Interviewer: The target is a cytochrome c domain-containing protein, possibly a single domain of it, with this sequence: MDLKRIQLLFLPFLALGAEDFMSNYEYGQMLYNNPRGISCAKCHGEKGEGKFIGQYYKKDKKLKKIVLQEIHGARINDKTLKQIQDSVSKTHDVMPTYSLTDEETKAIYEYLQKIKNKS

The starting design is a 71-residue minibinder: QEYKEKIKELLESEDDSEEKAKILFKLLLEAYRKAQMDGDFDEADELAKIVLERFPNSKYYPFIKMLIDDN

Folding the sequences together gives this model.
């Protein structure tokens, strides 16, 4: 085996360590966008900053008229790991319950810490 | 699969109550969970559009619309 072939094989192996760090970030990003359910970003924004979801008209019996109700996804990039863990496992009126492990939820949390200040 | 069949069954009745809209929304969430795993959204999107047409004043309307718009 000549030295050129050894060096070519060596170059791919040297890159593997850097890919492991990028995999953690990409893993959290992938789970945030596809947590085996409705994407977190659909309601909470691309960086967990919160998001206007939509509106509906509701009858207000006291005012005897129809009023507009706005719906927002909460900001979650300022939450603790425990707050996120509790929220993804609870039953909510609208927010889905997720089947995420503690490790997966931690990956989402760590992704949000890294992305919340990027422009 | 099972969730899409339940949605179709509930849509056969003419009950337009908010309680039914909530049940349909929860079933749609499960249908979309499966669609994300399968990579096939066509039937889930079709059913969601029918639910939107039937329940235009529901508080679940914007969430169902969001399921369609971002696929």
């Amino acid at each position: 085996m000549d030295l050129k072939r050894i060096q070519l094989l060596f170059l791919p192996f040297l890159a593997l360590g850097a890919e492991d760090f990028m995999s953690n970030y990409e893993y959290g990003q992938m789970l945030y966008n596809n947590p085996r359910g409705i994407s977190c970003a659909k309601c909470h924004g691309e960086k967990g900053e919160g998001k206007f979801i939509g509106q509906y008209y509701k009858k207000d019996k006291k005012l005897k008229k129809i009023v507009l109700q706005e719906i927002h996804g909460a900001r979650i990039n300022d939450k603790t790991l425990k707050q996120i863990q509790d929220s993804v496992s609870k039953t909510h009126d609208v927010m889905p319950t997720y089947s995420l492990t503690d490790e997966e939820t931690k990956a989402i949390y760590e992704y949000l810490q890294k992305i919340k200040n990027k422009s | 699969q099972e969730y899409k069949e339940k949605i179709k069954e509930l849509l056969e009745s003419e009950d337009d109550s908010e309680e039914k809209a909530k049940i349909l929304f929860k079933l749609l969430l499960e249908a979309y969970r499966k669609a994300q795993m399968d990579g096939d959204f066509d039937e889930a999107d079709e059913l969601a559009k029918i639910v939107l047409e039937r329940f235009p004043n529901s508080k679940y309307y914007p969430f169902i619309k969001m399921l369609i718009d971002d696929n």

How does it sit on the target?

Designer: Every structure and binding outcome here comes from computation, not from experimental measurement. The binder presents its second and fourth helices. On helix 2, F25 rests on target V94, L29 lies against target I38 and P96, and K26, R33 and Q36 hydrogen-bond to the backbone of target loops. On helix 4, P62, F63, M66 and L67 cover a surface that includes target I38, C43, I53, G54 and I71. Binder K22, K59 and Y60 converge on the target's acidic D93.

Interviewer: That design is our first parent sequence, the best so far. Would swapping it for the K59→N variant improve the binder?

Designer: No, the prediction is a large setback. Binder K59 lies against target Y56 and forms a salt bridge with target D93. With asparagine, no reliable binding arrangement emerges. A short, neutral side chain probably lacks both the reach and the charge that this spot rewards.

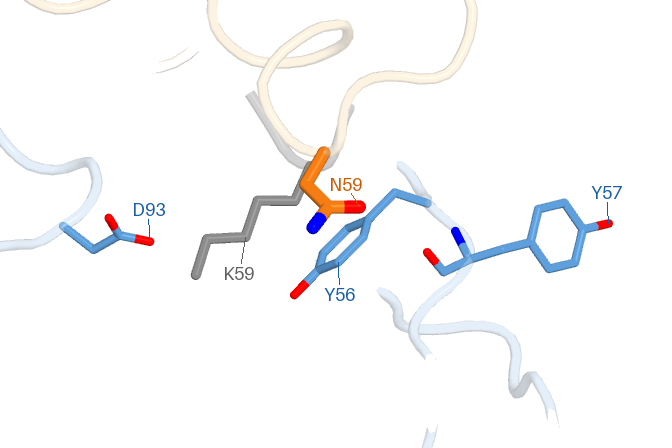
Binder edit K59→N near target Y56, Y57 and D93, with the old side chain gray, the new one orange and target residues blue. The close-ups each come from a single predicted structure, whose polar contacts are dashed; the discussion ignores those that don't recur across predictions.

Interviewer: Does R33→D with Q36→L give the target a stronger partner than the parent sequence?

Designer: No, a weaker one is predicted. The original pair hydrogen-bonds to the backbone of target R36, G37, I38 and T97. After the edits the binder shifts: its D33 bonds to the backbone of target I66, its L36 lies against a lysine-rich target stretch, and its L29 leaves target P96. The old bonds may help hold helix 2 in position, though I can't separate the edits.

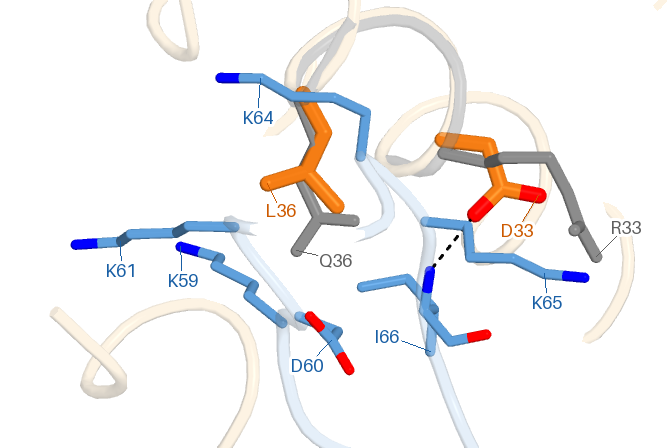
R33→D and Q36→L near target K59, K61, K64, K65 and I66, with the old binder overlaid on the new pose.

Interviewer: Weaker or stronger: the binder with F25→K and Q36→E?

Designer: Much weaker, by prediction, with no convincing placement on the target. Lysine puts a charge where a ring covered hydrophobic target V94. Glutamate, unlike glutamine, cannot donate hydrogen bonds to the backbone around target G37 and I38. Either change could be responsible.

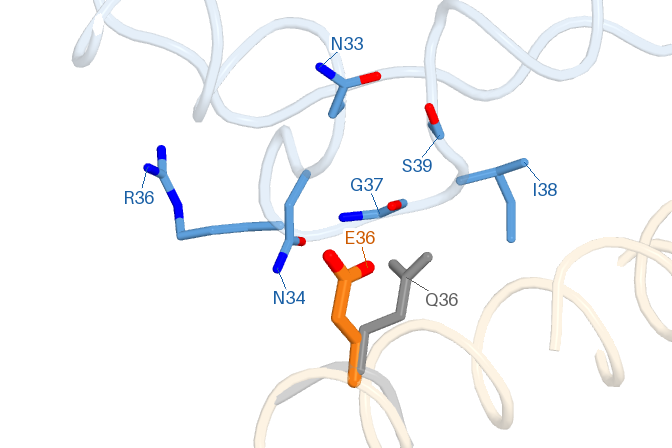
Q36→E near target N34, R36, G37 and I38, with the variant overlaid on the earlier design's pose.

Interviewer: Would taking K26→H and L29→I together improve on the parent sequence?

Designer: Yes, a predicted improvement, and both carry forward. Binder K26 bonded to the backbone of target H92 and D93; histidine keeps the D93 bond and also leans on target V94. Binder I29 meets target I38 and P96 as leucine did, while binder Q36 loses its bond to target I38. A closer fit against the loops is plausible, but neither edit can claim the gain alone.

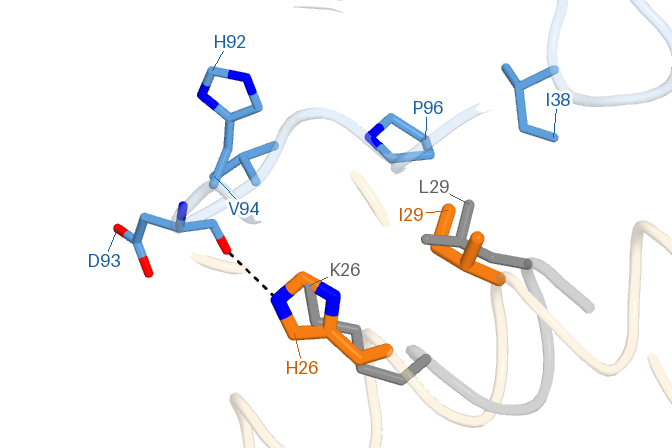
K26→H and L29→I beside target I38, H92, D93, V94 and P96.

Interviewer: Does the target get a stronger partner from H26→Q plus P62→F?

Designer: No, a far weaker one is expected, and its position on the target becomes uncertain. Glutamine removes the ring beside target V94. Phenylalanine adds bulk where the compact proline nestles against target G54, Q55, Y56 and I71. Lost packing or crowding could each explain it.

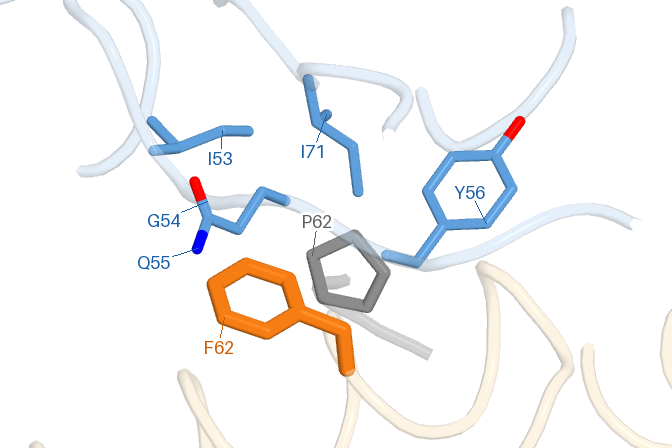
P62→F beside target I53, G54, Q55, Y56 and I71.

Interviewer: Is the binder weaker or stronger with P62→H alone?

Designer: Much weaker in this prediction. Histidine retains contact with target G54, Q55 and I71 and bonds to the Q55 backbone, but no longer meets target Y56. Elsewhere, the backbone of binder L67 gains a bond to target K42, while binder K22 loses its salt bridge with target D93. I infer that accommodating the ring costs this parent sequence more than the new bonds return.

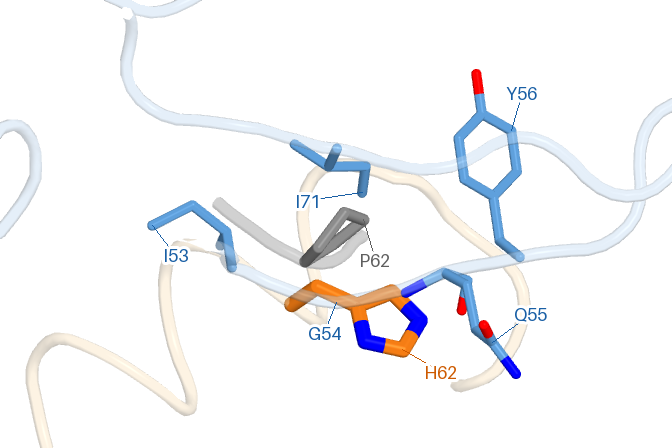
P62→H beside target I53, G54, Q55, Y56 and I71.

Interviewer: Would moving to the M66→F variant be an improvement?

Designer: No, it computes as a setback. Binder M66, on helix 4, lies against target K42, C43 and I53. Phenylalanine keeps those and reaches target I38, but binder P62 comes off target G54. A rigid ring may fit less comfortably than flexible methionine, even while touching more of the target.

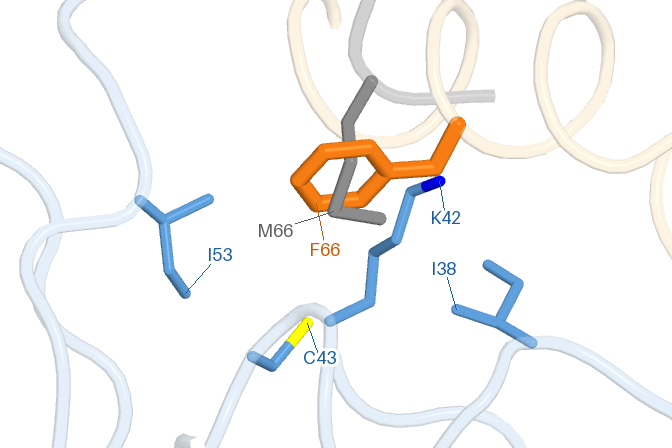
M66→F among target I38, K42, C43 and I53.

Interviewer: Do N57→A and D70→S make a stronger partner?

Designer: No, a weaker one, as modelled. Binder N57 sits in a loop and only grazes target Y56, Y57 and K59; alanine is similarly peripheral. Binder D70 rests on target K42, which serine hardly reaches, and binder P62 also loses target I71. Removing an acid beside a lysine is a plausible cost, but this round doesn't isolate it.

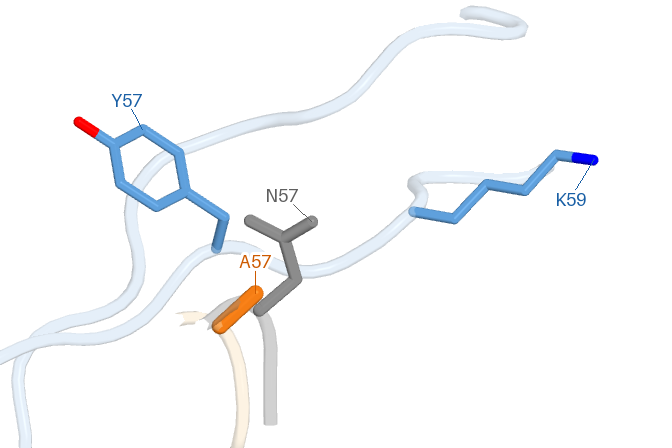
N57→A near target Y57 and K59.

Interviewer: Weaker or stronger with Y60→F?

Designer: Predicted weaker. Binder Y60 both touches and hydrogen-bonds to target D93. Phenylalanine still touches it and adds target V94, but has no hydroxyl for the bond. Since that group is the only chemical difference, the hydrogen bond seems worth more than the added packing.

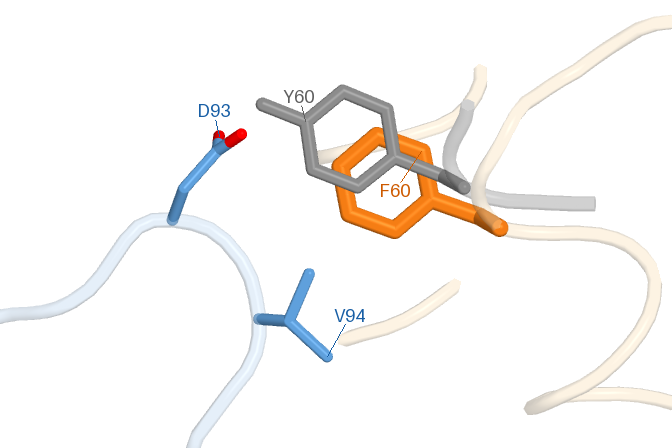
Y60→F beside target D93 and V94.

Interviewer: Would replacing the parent sequence with the I29→E variant help?

Designer: No, it is a major predicted setback, leaving no dependable binding arrangement. Binder I29 sits against target I38 and P96, both nonpolar. Glutamate would probably have to shed water there without a partner for its charge.

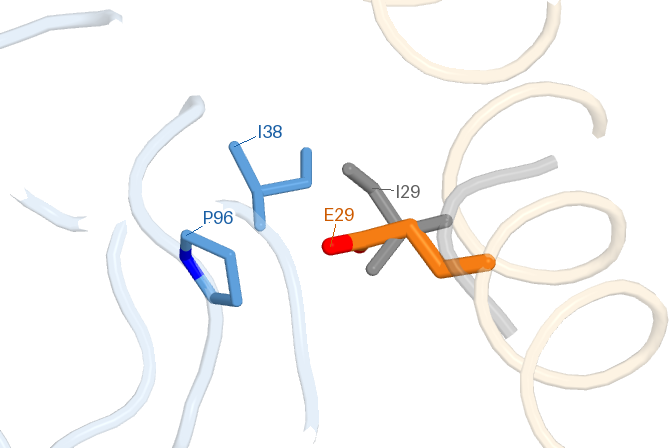
I29→E beside target I38 and P96.

Interviewer: Does I29→T with L67→V offer the target a stronger partner?

Designer: No, the prediction is a far weaker one that can't be placed with confidence. Binder I29 and L67 approach target I38 from different helices, and I29 also meets target P96. Both replacements are smaller, and threonine is more polar, so together they may leave that hydrophobic patch poorly covered.

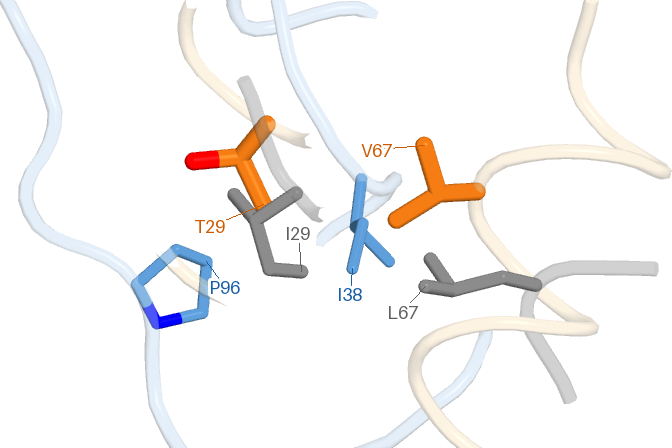
I29→T and L67→V around target I38 and P96.

Interviewer: With Q36→R and K59→R, is the binder weaker or stronger?

Designer: Weaker, as computed. Binder Q36 hydrogen-bonds to target N34 in this parent sequence, whereas arginine merely brushes target G37. Binder R59 preserves lysine's contact with target Y56 and its salt bridge with target D93. The cost could lie in the lost bond or in the bulkier charged group at position 59.

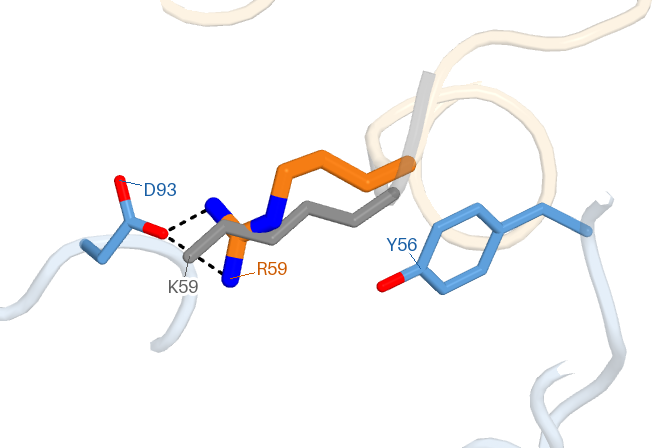
K59→R beside target Y56 and D93.

Interviewer: Would K22→Y improve on the parent sequence?

Designer: No, a setback is predicted. Binder K22, on helix 2, forms a salt bridge with target D93, while tyrosine only skims target T91 and D93. Binder Y60 also loses its packing against that aspartate. A positive charge apparently suits this spot better than a neutral ring.

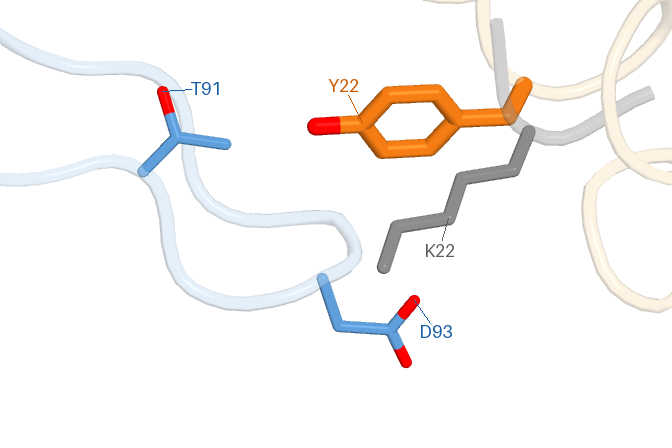
K22→Y near target T91 and D93.

Interviewer: Does pairing F25→Y with Q36→R give a stronger partner?

Designer: Yes, a stronger one by prediction, and both edits enter the parent sequence. Tyrosine keeps the ring on target V94 and adds a hydrogen bond to its backbone. Binder position 36 trades its bond to target N34 for packing and a backbone bond with the target's own R36.

The neighbours adjust too: binder K59 reaches target V94, binder M66 reaches target I38, and binder D70 bonds to the backbone of target S39, while binder P62 leaves target G54 and I71. It is tempting to credit tyrosine, but the earlier Q36→R came with K59→R, so neither edit is isolated.

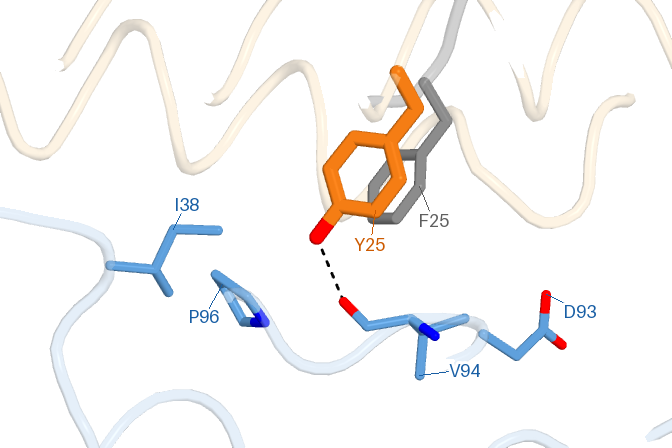
F25→Y beside target I38, D93, V94 and P96.

Interviewer: Weaker or stronger: P62→H on this parent sequence?

Designer: Predicted stronger, and it carries forward. Binder P62 now has no consistent contact with the target. Histidine reaches target G54 and I71 and bonds to the backbone of target Q55. The same edit did badly when it replaced a well-seated proline and binder K22 lost its salt bridge. Here that bridge survives and histidine seems to fill a gap, suggesting that the surrounding sequence decides the edit's value.

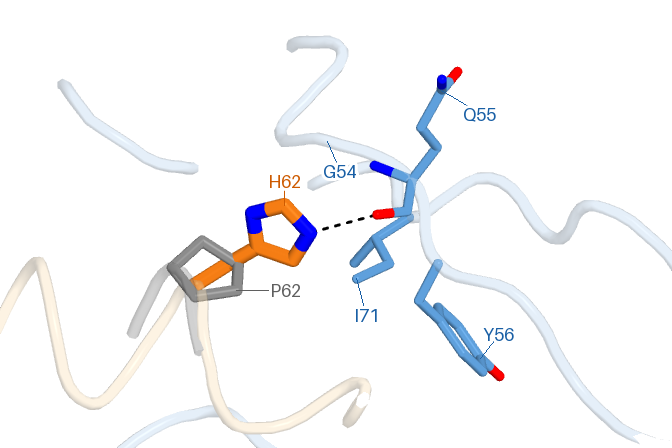
P62→H beside target G54, Q55, Y56 and I71.

Interviewer: Would switching to I29→V with R36→Q be an improvement?

Designer: No, a large computed setback. Valine still meets target P96, as isoleucine did. Glutamine gives up arginine's packing on target R36 and only grazes target N34, R36 and G37, while binder D70 loses target I38. The hold on that loop may loosen, though the smaller side chain at binder position 29 could also contribute.

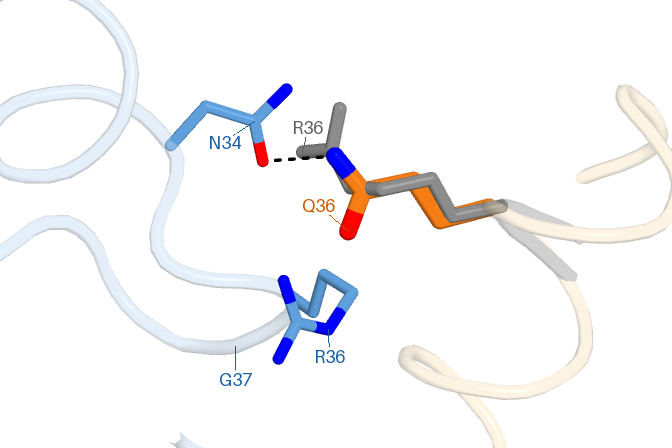
Binder R36→Q near target N34, R36 and G37, with the old binder overlaid on the new pose.

Interviewer: Does E46→R give the target a stronger partner?

Designer: No, a much weaker one is predicted. Binder position 46 is on helix 3, and neither side chain makes lasting contact with the target. Yet binder K59 and Y60 lose target V94, and binder M66 trades target I38 for I53. There are gains too, with binder I29 reaching target I38 and binder N57 bonding to the backbone of target Y57. These contacts don't explain why reversing this charge costs so much.

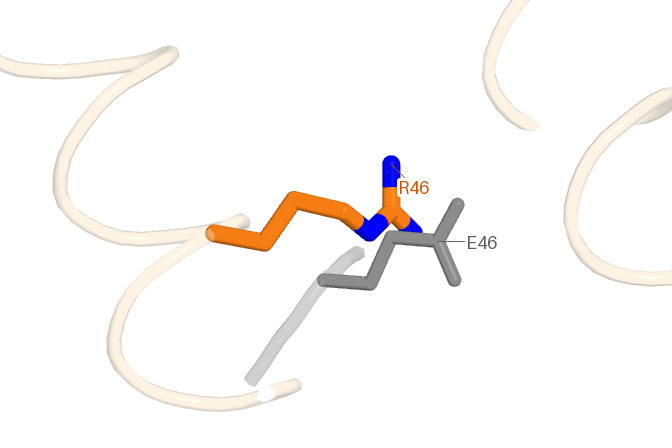
E46→R on the binder, with no target residue close enough to be drawn.

Interviewer: Weaker or stronger with D70→Q?

Designer: Neither; the prediction is about the same, so the parent sequence stays. Binder D70 touches target I38, forms a salt bridge with target K42 and bonds to the backbone of target S39. Glutamine gives up K42 but keeps the backbone bond and lies along target G37, I38 and S39, which may compensate.

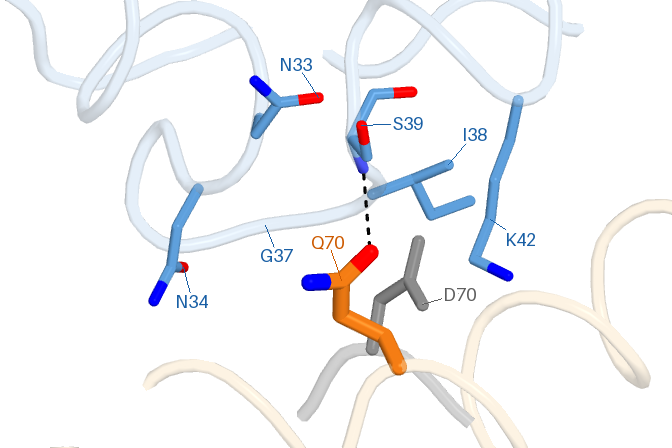
D70→Q near target G37, I38, S39 and K42.

Interviewer: Which design comes out best overall?

Designer: The one carrying F25→Y, K26→H, L29→I, Q36→R and P62→H: QEYKEKIKELLESEDDSEEKAKILYHLLIEAYRKARMDGDFDEADELAKIVLERFPNSKYYHFIKMLIDDN

It is predicted to be far better than the starting design, and its interface is modelled with confidence.

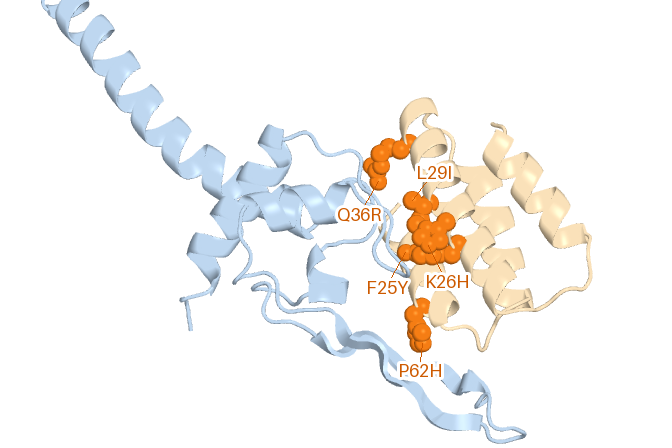
The whole final complex, with the target pale blue, the binder pale orange and side chains that differ from the start as orange spheres.

Interviewer: What does this target want from a binder?

Designer: The predictions favor surrounding target D93 with lysines at binder positions 22 and 59 and a tyrosine hydroxyl at 60. They also favor nonpolar cover for target I38, C43, I53, V94 and P96, supplied by the binder's Y25 ring, I29, F63, flexible M66 and L67, although F63 is never varied.

Around that core, they favor side chains that hydrogen-bond to the target's backbone: binder Y25, H26, R33, H62 and either aspartate or glutamine at 70. Binder R36 adds packing on target R36. The gains at binder positions 26 and 29, and at 25 and 36, are supported only as pairs, and H62 helps only once the latter pair is present.

The predictions argue against removing the partners of target D93, putting a charge at binder position 29 or placing phenylalanine at 66. Smaller side chains at 29 also fare badly, though always alongside another edit. Finally, they favor keeping binder E46 over arginine, even though it lies outside the interface.